# Mutating a nanobody against the copper chaperone CopZ

A serine at the start of a helix marks the binding site considered here, on the copper chaperone CopZ from Maribacter. Around it lie a proline-containing loop, the following turns of the helix and a β-strand near the end of the chain.

Target sequence: MKIKALTLLLFIAFISCNSSKKSISSSDKTIVATTNNTAIILIEGMACQEGCANKIQTNLLQIDGIEEATISYEKAKGEVVFNPNKVSSETILKTITNTKVKDYVYTIKNVEIKK

Starting nanobody: EVQLLESGGGLVQAGDSLRLSCAASGRTSDLLAMGWFRQAPGKEREFVAAIILYNDKTYYADSVKGRFTISRDNAKNTVYLQMNSLKPEDTAIYYCAATTALVIDLIRSEELYNYWGQGTQVTVSS

Backbone model:
């Protein structure tokens, strides 16, 4: 009598912040003013894409002068294209750290501004 | 371009207080931190204090903790260094510095800062 043990490797991917699909609304970068800057921001404290990162992204996109904002939980990173004549880097960082999702605390570890 | 202008230096006696100011002008919207460095005669320039502009978190050299306080105006273009209980060892040229990059581990390093003032002399006599 032979017992065959079938080893099933179950890869449980994790993700508790799963919610509905993200909608990717990528408009072609049409006319970019030569004055826009890009902030590359390392962000600690996000727990998922949909709950944390997307909320931060939505809050940034409501600010006049923000042309693009992409916040990635997986990369712990934000990329924000903005007009420095309309919005300051300080305002961008405050918006990230002031975003309210439960009791999460978002902190900024690095910022690089590309012109 | 960002221009930094220090003021408030001078000659004082040991134990006195002095307040330095640094006004930033130009394209200040990208500034992320400002700070103070100092250079005594015959020594290398050293970190004194820094403030992160978006959250007002402060950093100090060990030699000045408890005596010096960095702060800024709510208008956000001027930082201050309140220097209390001054010692002759505090005699130096004090430089204001600012940066458009933020790397927390480098906040005390000269290399983080890409704008510099001309400096203001502080002399503390015995």
């Amino acid at each position: 009598m032979k017992i065959k043990a079938l080893t099933l490797l179950l890869f449980i991917a994790f993700i508790s912040c799963n919610s509905s699909k993200k909608s990717i609304s990528s408009s072609d970068k049409t006319i970019v003013a030569t004055t826009n800057n890009t902030a590359i921001i390392l962000i600690e404290g996000m727990a998922c894409q949909e709950g944390c990162a997307n909320k931060i992204q939505t809050n940034l996109l409501q600010i006049d002068g923000i042309e693009e904002a992409t916040i990635s939980y997986e990369k712990a990173k934000g990329e924000v294209v903005f007009n420095p004549n309309k919005v300051s880097s300080e305002t961008i960082l405050k918006t990230i750290t002031n975003t309210k999702v439960k009791d999460y605390v978002y902190t900024i570890k690095n910022v690089e501004i590309k012109k | 371009e960002v221009q930094l202008l220090e003021s408030g230096g001078g000659l004082v006696q040991a134990g006195d207080s002095l307040r330095l100011s640094c006004a930033a002008s130009g394209r200040t919207s990208d500034l992320l931190a400002m700070g103070w460095f100092r250079q005594a005669p015959g020594k290398e320039r050293e970190f004194v204090a820094a403030i992160i502009l978006y959250n007002d978190k402060t950093y100090y050299a060990d030699s000045v903790k408890g005596r010096f306080t960095i702060s800024r105006d709510n208008a956000k273009n001027t930082v201050y260094l309140q220097m209390n209980s001054l010692k002759p060892e505090d005699t130096a040229i004090y430089y204001c510095a600012a940066t458009t990059a933020l790397v927390i581990d480098l906040i005390r390093s000269e290399e983080l800062y890409n704008y510099w003032g001309q400096g203001t002399q502080v002399t503390v006599s015995s």

Residues are numbered sequentially along each chain, without an antibody numbering scheme. All structures and outcomes below are predicted by a model, and none has been checked by experiment.

In the starting complex, the binder's CDR1 loop hydrogen-bonds to that serine, target Ser89. Tyr54 of CDR2 lies against the helix, CDR3 pairs its backbone with the strand at target Lys109 and Val111, and framework residues Arg72 and Lys76 form salt bridges with target Glu90. Each trial mutates the best design so far, called the incumbent, and is judged against it.

## Trial 1: Asp30Ser and Leu32Val

In CDR1, Asp30 hydrogen-bonds to target Asn37 and Ser89, and Leu32 rests against target Val111. Shortening them to serine and valine is computed to be favorable, and this design becomes the incumbent.

Ser30 keeps the bond to Asn37, gives up the one to Ser89 and meets target Ile113, while Val32 only grazes the surface. The backbone at binder positions 29 and 31 gains hydrogen bonds to Ser89, and binder Thr100 reaches Ile113. Smaller side chains may let the loop settle closer, though neither mutation can be credited alone.

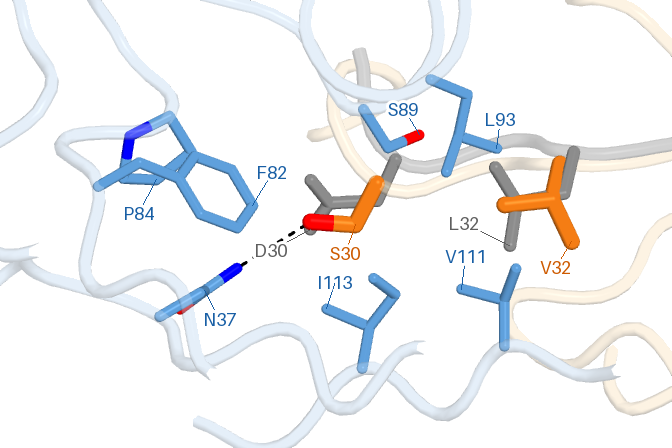
Asp30Ser and Leu32Val near target Asn37, Ser89, Val111 and Ile113, with old side chains in gray, new ones in orange and target residues in blue. Dashes in these pictures mark polar contacts in a single prediction; the text follows the consensus of the predictions, so the two can differ.

## Trial 2: Tyr54Ser

Serine replaces Tyr54 of CDR2, which spans target Glu90, Leu93, Thr97 and Ile108. Predicted affinity is much lower.

Ser54 reaches only Leu93. The aromatic ring probably covers a patch between helix and strand that so short a side chain leaves exposed.

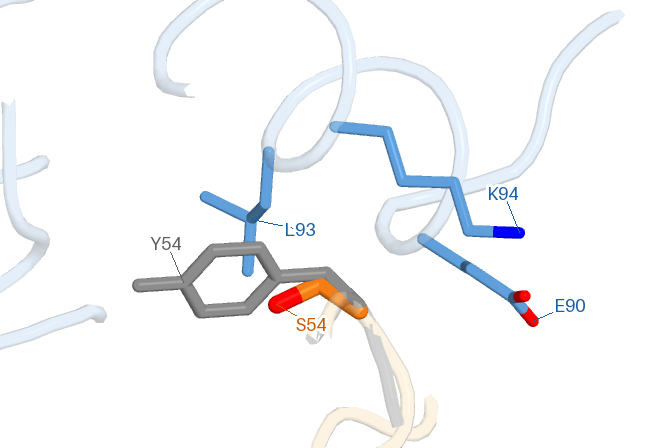
Tyr54Ser beside target Glu90, Leu93 and Lys94, with the old binder laid onto the new pose.

## Trial 3: Ser29Ala

Ser29 in CDR1 touches target Pro84 and Ser88, hydrogen-bonds to the Pro84 backbone and uses its own backbone to hold target Ser89. Changing it to alanine is expected to enhance affinity, so Ala29 joins Ser30 and Val32 in the incumbent.

The bond to Pro84 disappears, the other contacts stay, and binder Val103 now touches target Asn110. A hydroxyl must shed water to enter an interface, and its bond here may not repay that cost, whereas a methyl group suits the nonpolar proline ring.

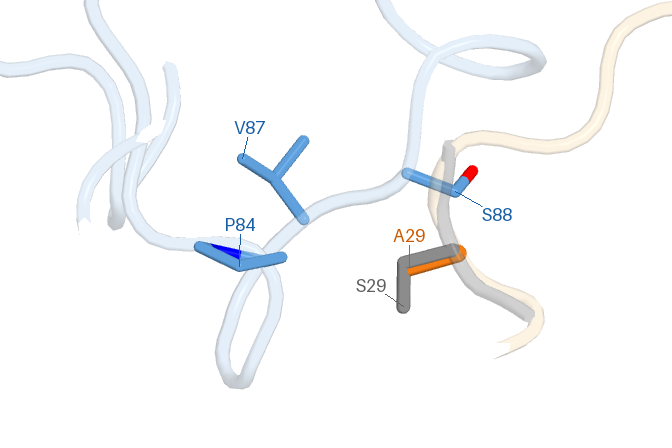
Ser29Ala beside target Pro84, Val87 and Ser88.

## Trial 4: Ala29Val

Valine adds two methyl groups to binder Ala29, which nestles against target Pro84 and Ser88. The mutation is computed to be strongly unfavorable.

Val29 keeps the same partners, but the backbone of binder Leu31 loses its hydrogen bond to target Ser89. The branched side chain seems too bulky for this spot and may displace the adjoining part of CDR1.

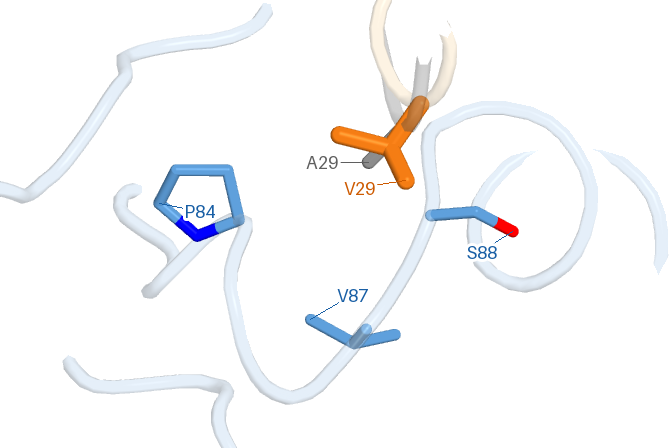
Ala29Val with target Pro84, Val87 and Ser88.

## Trial 5: Thr100Arg and Leu102His

In CDR3, Thr100 lies against target Ile113 and Leu102 against target Val111, each also bonding to its partner backbone to backbone. With arginine and histidine in their places, predicted affinity is far lower.

The model no longer places the binder reliably, so new contacts cannot be read. Polar side chains may disturb the pairing along these hydrophobic strand residues, but this trial cannot divide the loss between the mutations.

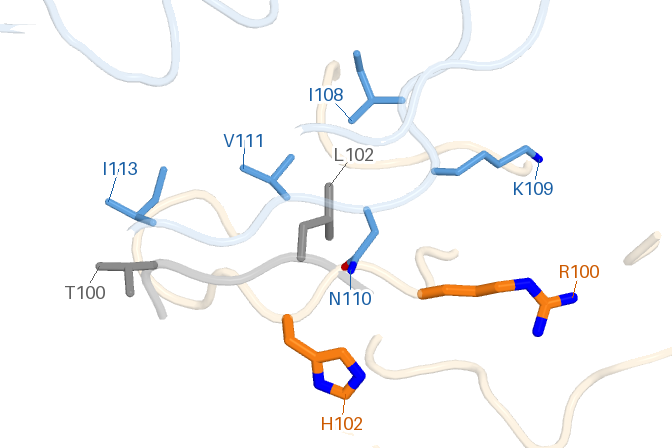
Thr100Arg and Leu102His with target Ile108, Val111 and Ile113.

## Trial 6: Leu102His

Here histidine alone replaces binder Leu102, the neighbor of target Val111. This is expected to reduce affinity, and the incumbent stands.

His102 preserves the backbone hydrogen bond but loses the packing against Val111, and binder Tyr54 loses touch with target Thr97. New contacts from binder Val32, Ala101 and Ile104 do not compensate. The strand appears to need nonpolar cover here as well as backbone pairing.

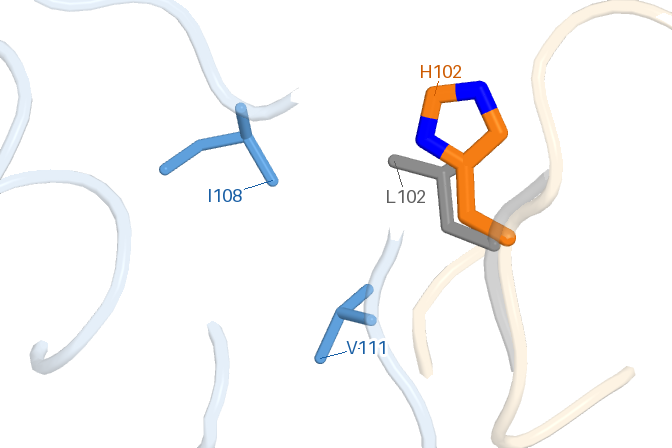
Leu102His beside target Ile108 and Val111.

## Trial 7: Val32Tyr

Val32 of CDR1, in only glancing contact with target Ser89, Leu93 and Val111, becomes tyrosine. The change is computed to be highly unfavorable.

No dependable binding arrangement emerges. Light contact need not mean spare room, and a tyrosine ring here probably pushes the two surfaces apart.

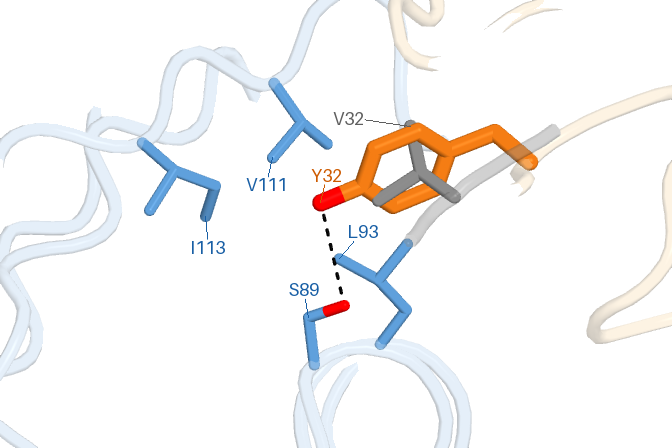
Val32Tyr with target Ser89, Leu93, Val111 and Ile113.

## Trial 8: Arg27Tyr and Tyr54Thr

Arg27 in CDR1 has no lasting contact with the target, while Tyr54 in CDR2 covers target Glu90, Leu93, Thr97 and Ile108. Exchanging them for tyrosine and threonine is expected to reduce affinity sharply.

The binder's position becomes uncertain. Removal of the ring at 54 is a plausible cause, given trial 2, although a contribution from position 27 cannot be excluded.

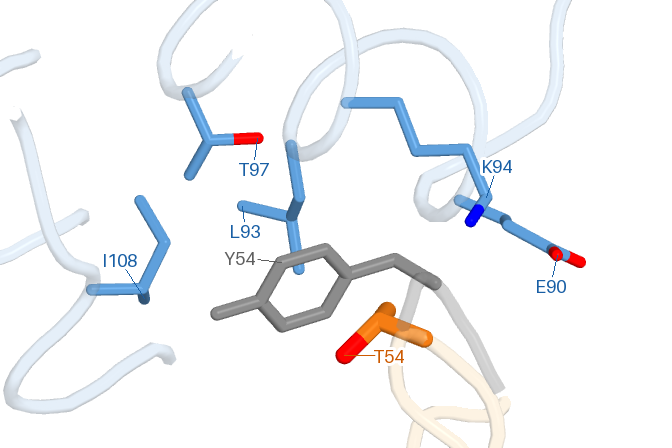
Tyr54Thr with target Glu90, Leu93, Thr97 and Ile108.

## Trial 9: Ala101Gly and Leu102Pro

Glycine and proline enter CDR3, where Ala101 brushes target Val111 and Leu102 holds it through both side chain and backbone. Predicted affinity is lower.

Pro102 contacts target Glu112 instead, and the backbone bond to Val111 is gone, though binder Val103 gains one to target Asn110. Proline has no amide hydrogen to donate and glycine adds flexibility, so either could weaken strand pairing.

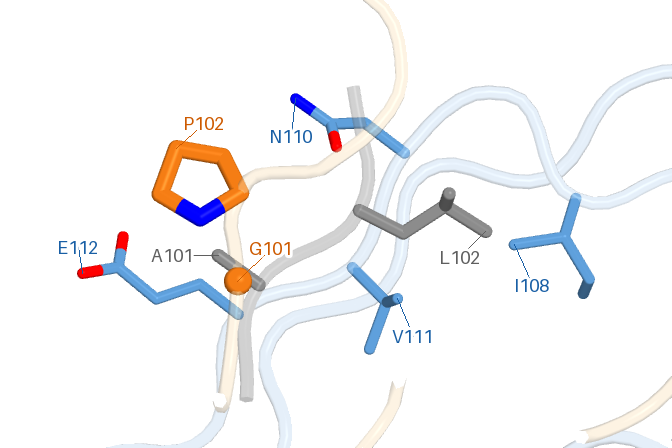
Ala101Gly and Leu102Pro near target Asn110, Val111 and Glu112.

## Trial 10: Thr100Arg

Binder Thr100, which lies against target Ile113 and pairs with its backbone, becomes arginine with no accompanying mutation. Predicted affinity is essentially unchanged, and the incumbent keeps threonine.

Arg100 retains these interactions and extends to target Lys115, where like charges may offset the added contact. Arginine is thus tolerated alone, and the large loss in trial 5 seems to require its combination with His102.

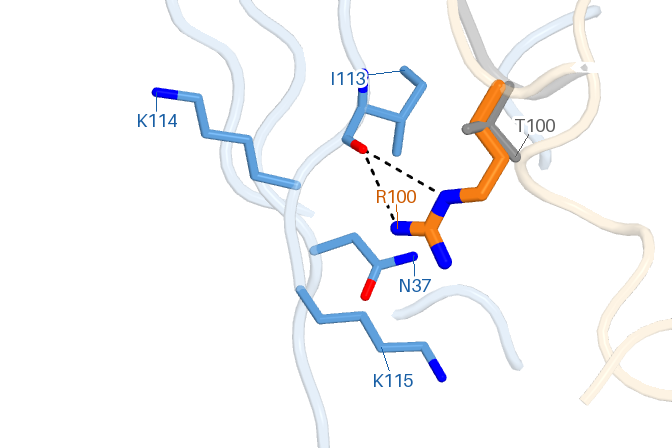
Thr100Arg near target Asn37, Ile113, Lys114 and Lys115.

## Trial 11: Leu53Arg and Leu102Phe

Arginine replaces Leu53 of CDR2, which skims target Glu90, and phenylalanine replaces Leu102 of CDR3, which rests on target Val111. The pair is computed to be about neutral and is not carried forward.

Arg53 stays at the fringe of Glu90 without forming a salt bridge. Phe102 maintains both the packing and the backbone bond with Val111. Unless the mutations mask each other, position 102 accepts another large hydrophobic residue.

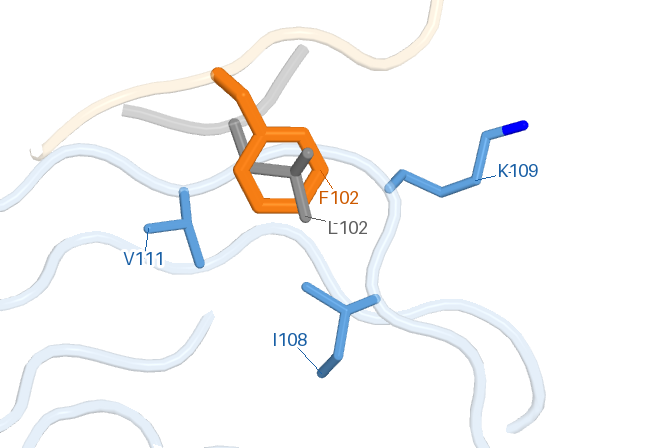
Leu102Phe beside target Ile108, Lys109 and Val111.

## Trial 12: Leu106Ser

Leu106, a CDR3 residue with no persistent target partner, becomes serine. Affinity is expected to stay about the same, and the incumbent remains.

Ser106 also stays clear of the target, which probably explains the tolerance. Binder Val103 loses its contact with target Asn110, suggesting that this contact contributes little.

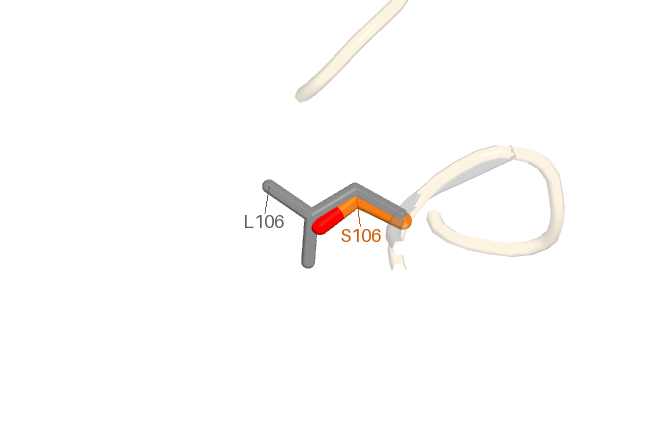
Leu106Ser, with no target residue near enough to be drawn.

## Trial 13: Ala29Thr

Threonine takes the place of binder Ala29 next to target Pro84 and Ser88. This mutation is computed to be unfavorable.

Thr29 hydrogen-bonds to the Pro84 backbone as serine does, but no longer packs against that residue. As with valine, binder Leu31 loses its bond to target Ser89. Branching again appears to crowd the loop, with the hydroxyl's bond perhaps softening the penalty.

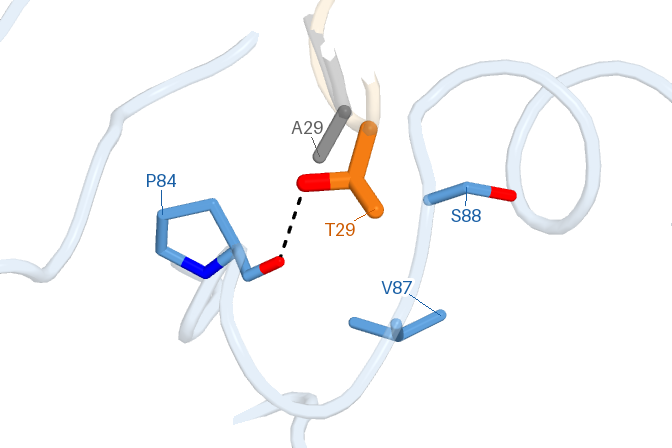
Ala29Thr beside target Pro84, Val87 and Ser88.

## Trial 14: Leu31Thr

Leu31 of CDR1 engages target Ser89 through its backbone. Substituting threonine leaves predicted affinity roughly level, so leucine is retained.

Thr31 makes the same hydrogen bond. Because the main chain supplies it, the identity of the side chain probably matters little.

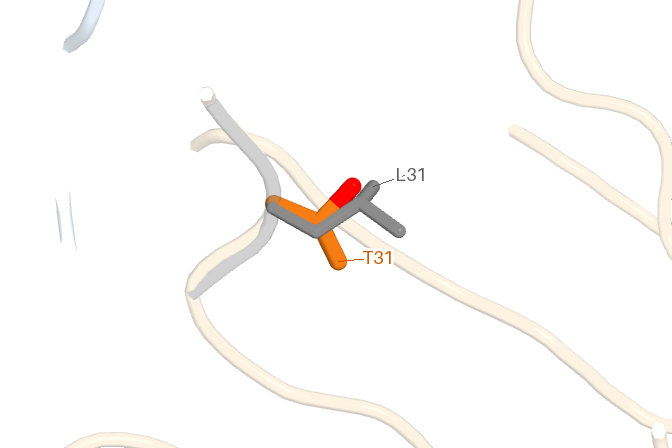
Leu31Thr, with no target residue close enough to appear.

## Trial 15: Leu53Thr and Leu102Arg

Binder Leu53, at the edge of target Glu90, becomes threonine, and binder Leu102, paired with target Val111, becomes arginine. Together they are expected to reduce affinity greatly.

The model finds no convincing placement for the binder. A charge against hydrophobic Val111 is the likelier cause, in keeping with the other variants at 102, but neither mutation is tested alone.

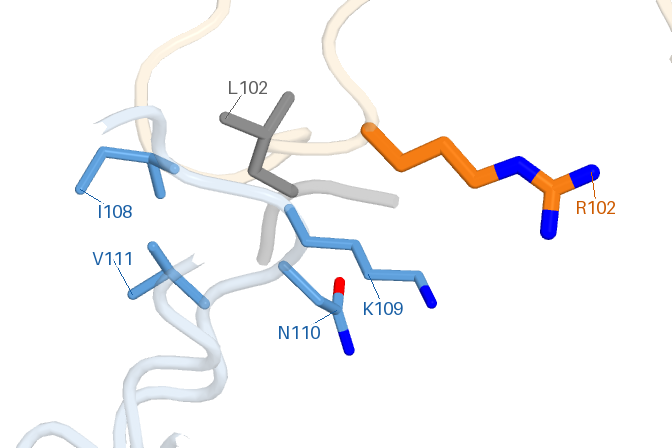
Leu102Arg with target Ile108, Lys109, Asn110 and Val111.

## Trial 16: Ala29Glu and Tyr54Gly

Glutamate replaces binder Ala29 beside target Pro84 and Ser88, and glycine replaces binder Tyr54 over target Glu90, Leu93, Thr97 and Ile108. Predicted affinity is far lower.

The complex is too uncertain for contacts to be assigned. Crowding at 29 or loss of the ring at 54 could each account for this, judging by the single mutations at those positions.

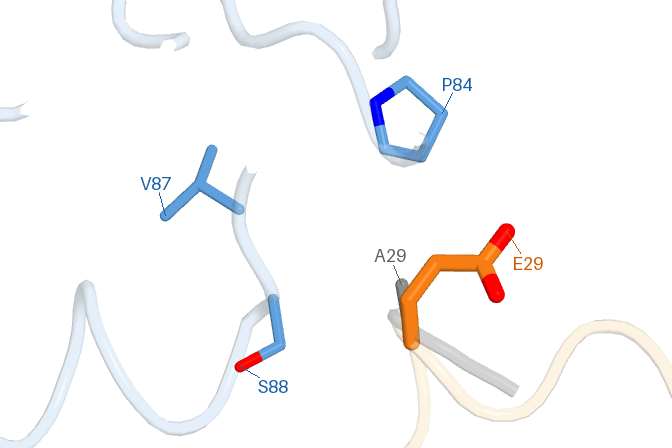
Ala29Glu with target Pro84, Val87 and Ser88.

## The final design and what CopZ favors

The best design is that of trial 3, carrying Ser29Ala, Asp30Ser and Leu32Val. Its predicted affinity is much higher than that of the starting nanobody, and its interface is modelled with moderate confidence.

Final sequence: EVQLLESGGGLVQAGDSLRLSCAASGRTASLVAMGWFRQAPGKEREFVAAIILYNDKTYYADSVKGRFTISRDNAKNTVYLQMNSLKPEDTAIYYCAATTALVIDLIRSEELYNYWGQGTQVTVSS

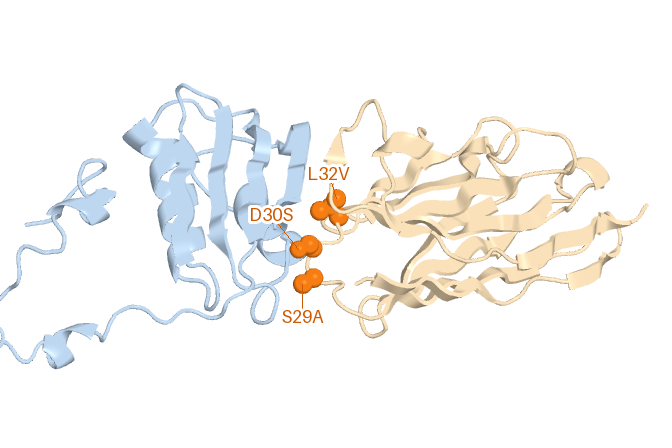
The whole final complex, with the target in pale blue, the binder in pale orange and side chains that differ from the start as orange spheres.

The predictions favor a compact CDR1 whose backbone can hydrogen-bond to target Ser89. Alanine is the best residue tried at binder position 29, against target Pro84 and Ser88. Ser30 and Val32 are favored as a pair, with the serine reaching target Asn37 and Ile113.

Elsewhere they favor broad nonpolar contact. Binder Tyr54 covers the patch around target Leu93, Thr97 and Ile108, near the salt bridge from framework Arg72 to target Glu90. CDR3 positions 100 and 102 pair with the backbone of target Ile113 and Val111. Position 100 accepts threonine or arginine, while 102 prefers leucine or, apparently, phenylalanine. The mutations tried at binder positions 31 and 106 make little difference.

The changes to avoid in the binder, according to these predictions, are branched or bulky side chains at 29, a large ring at 32, small residues at 54, and polar residues or probably proline at 102.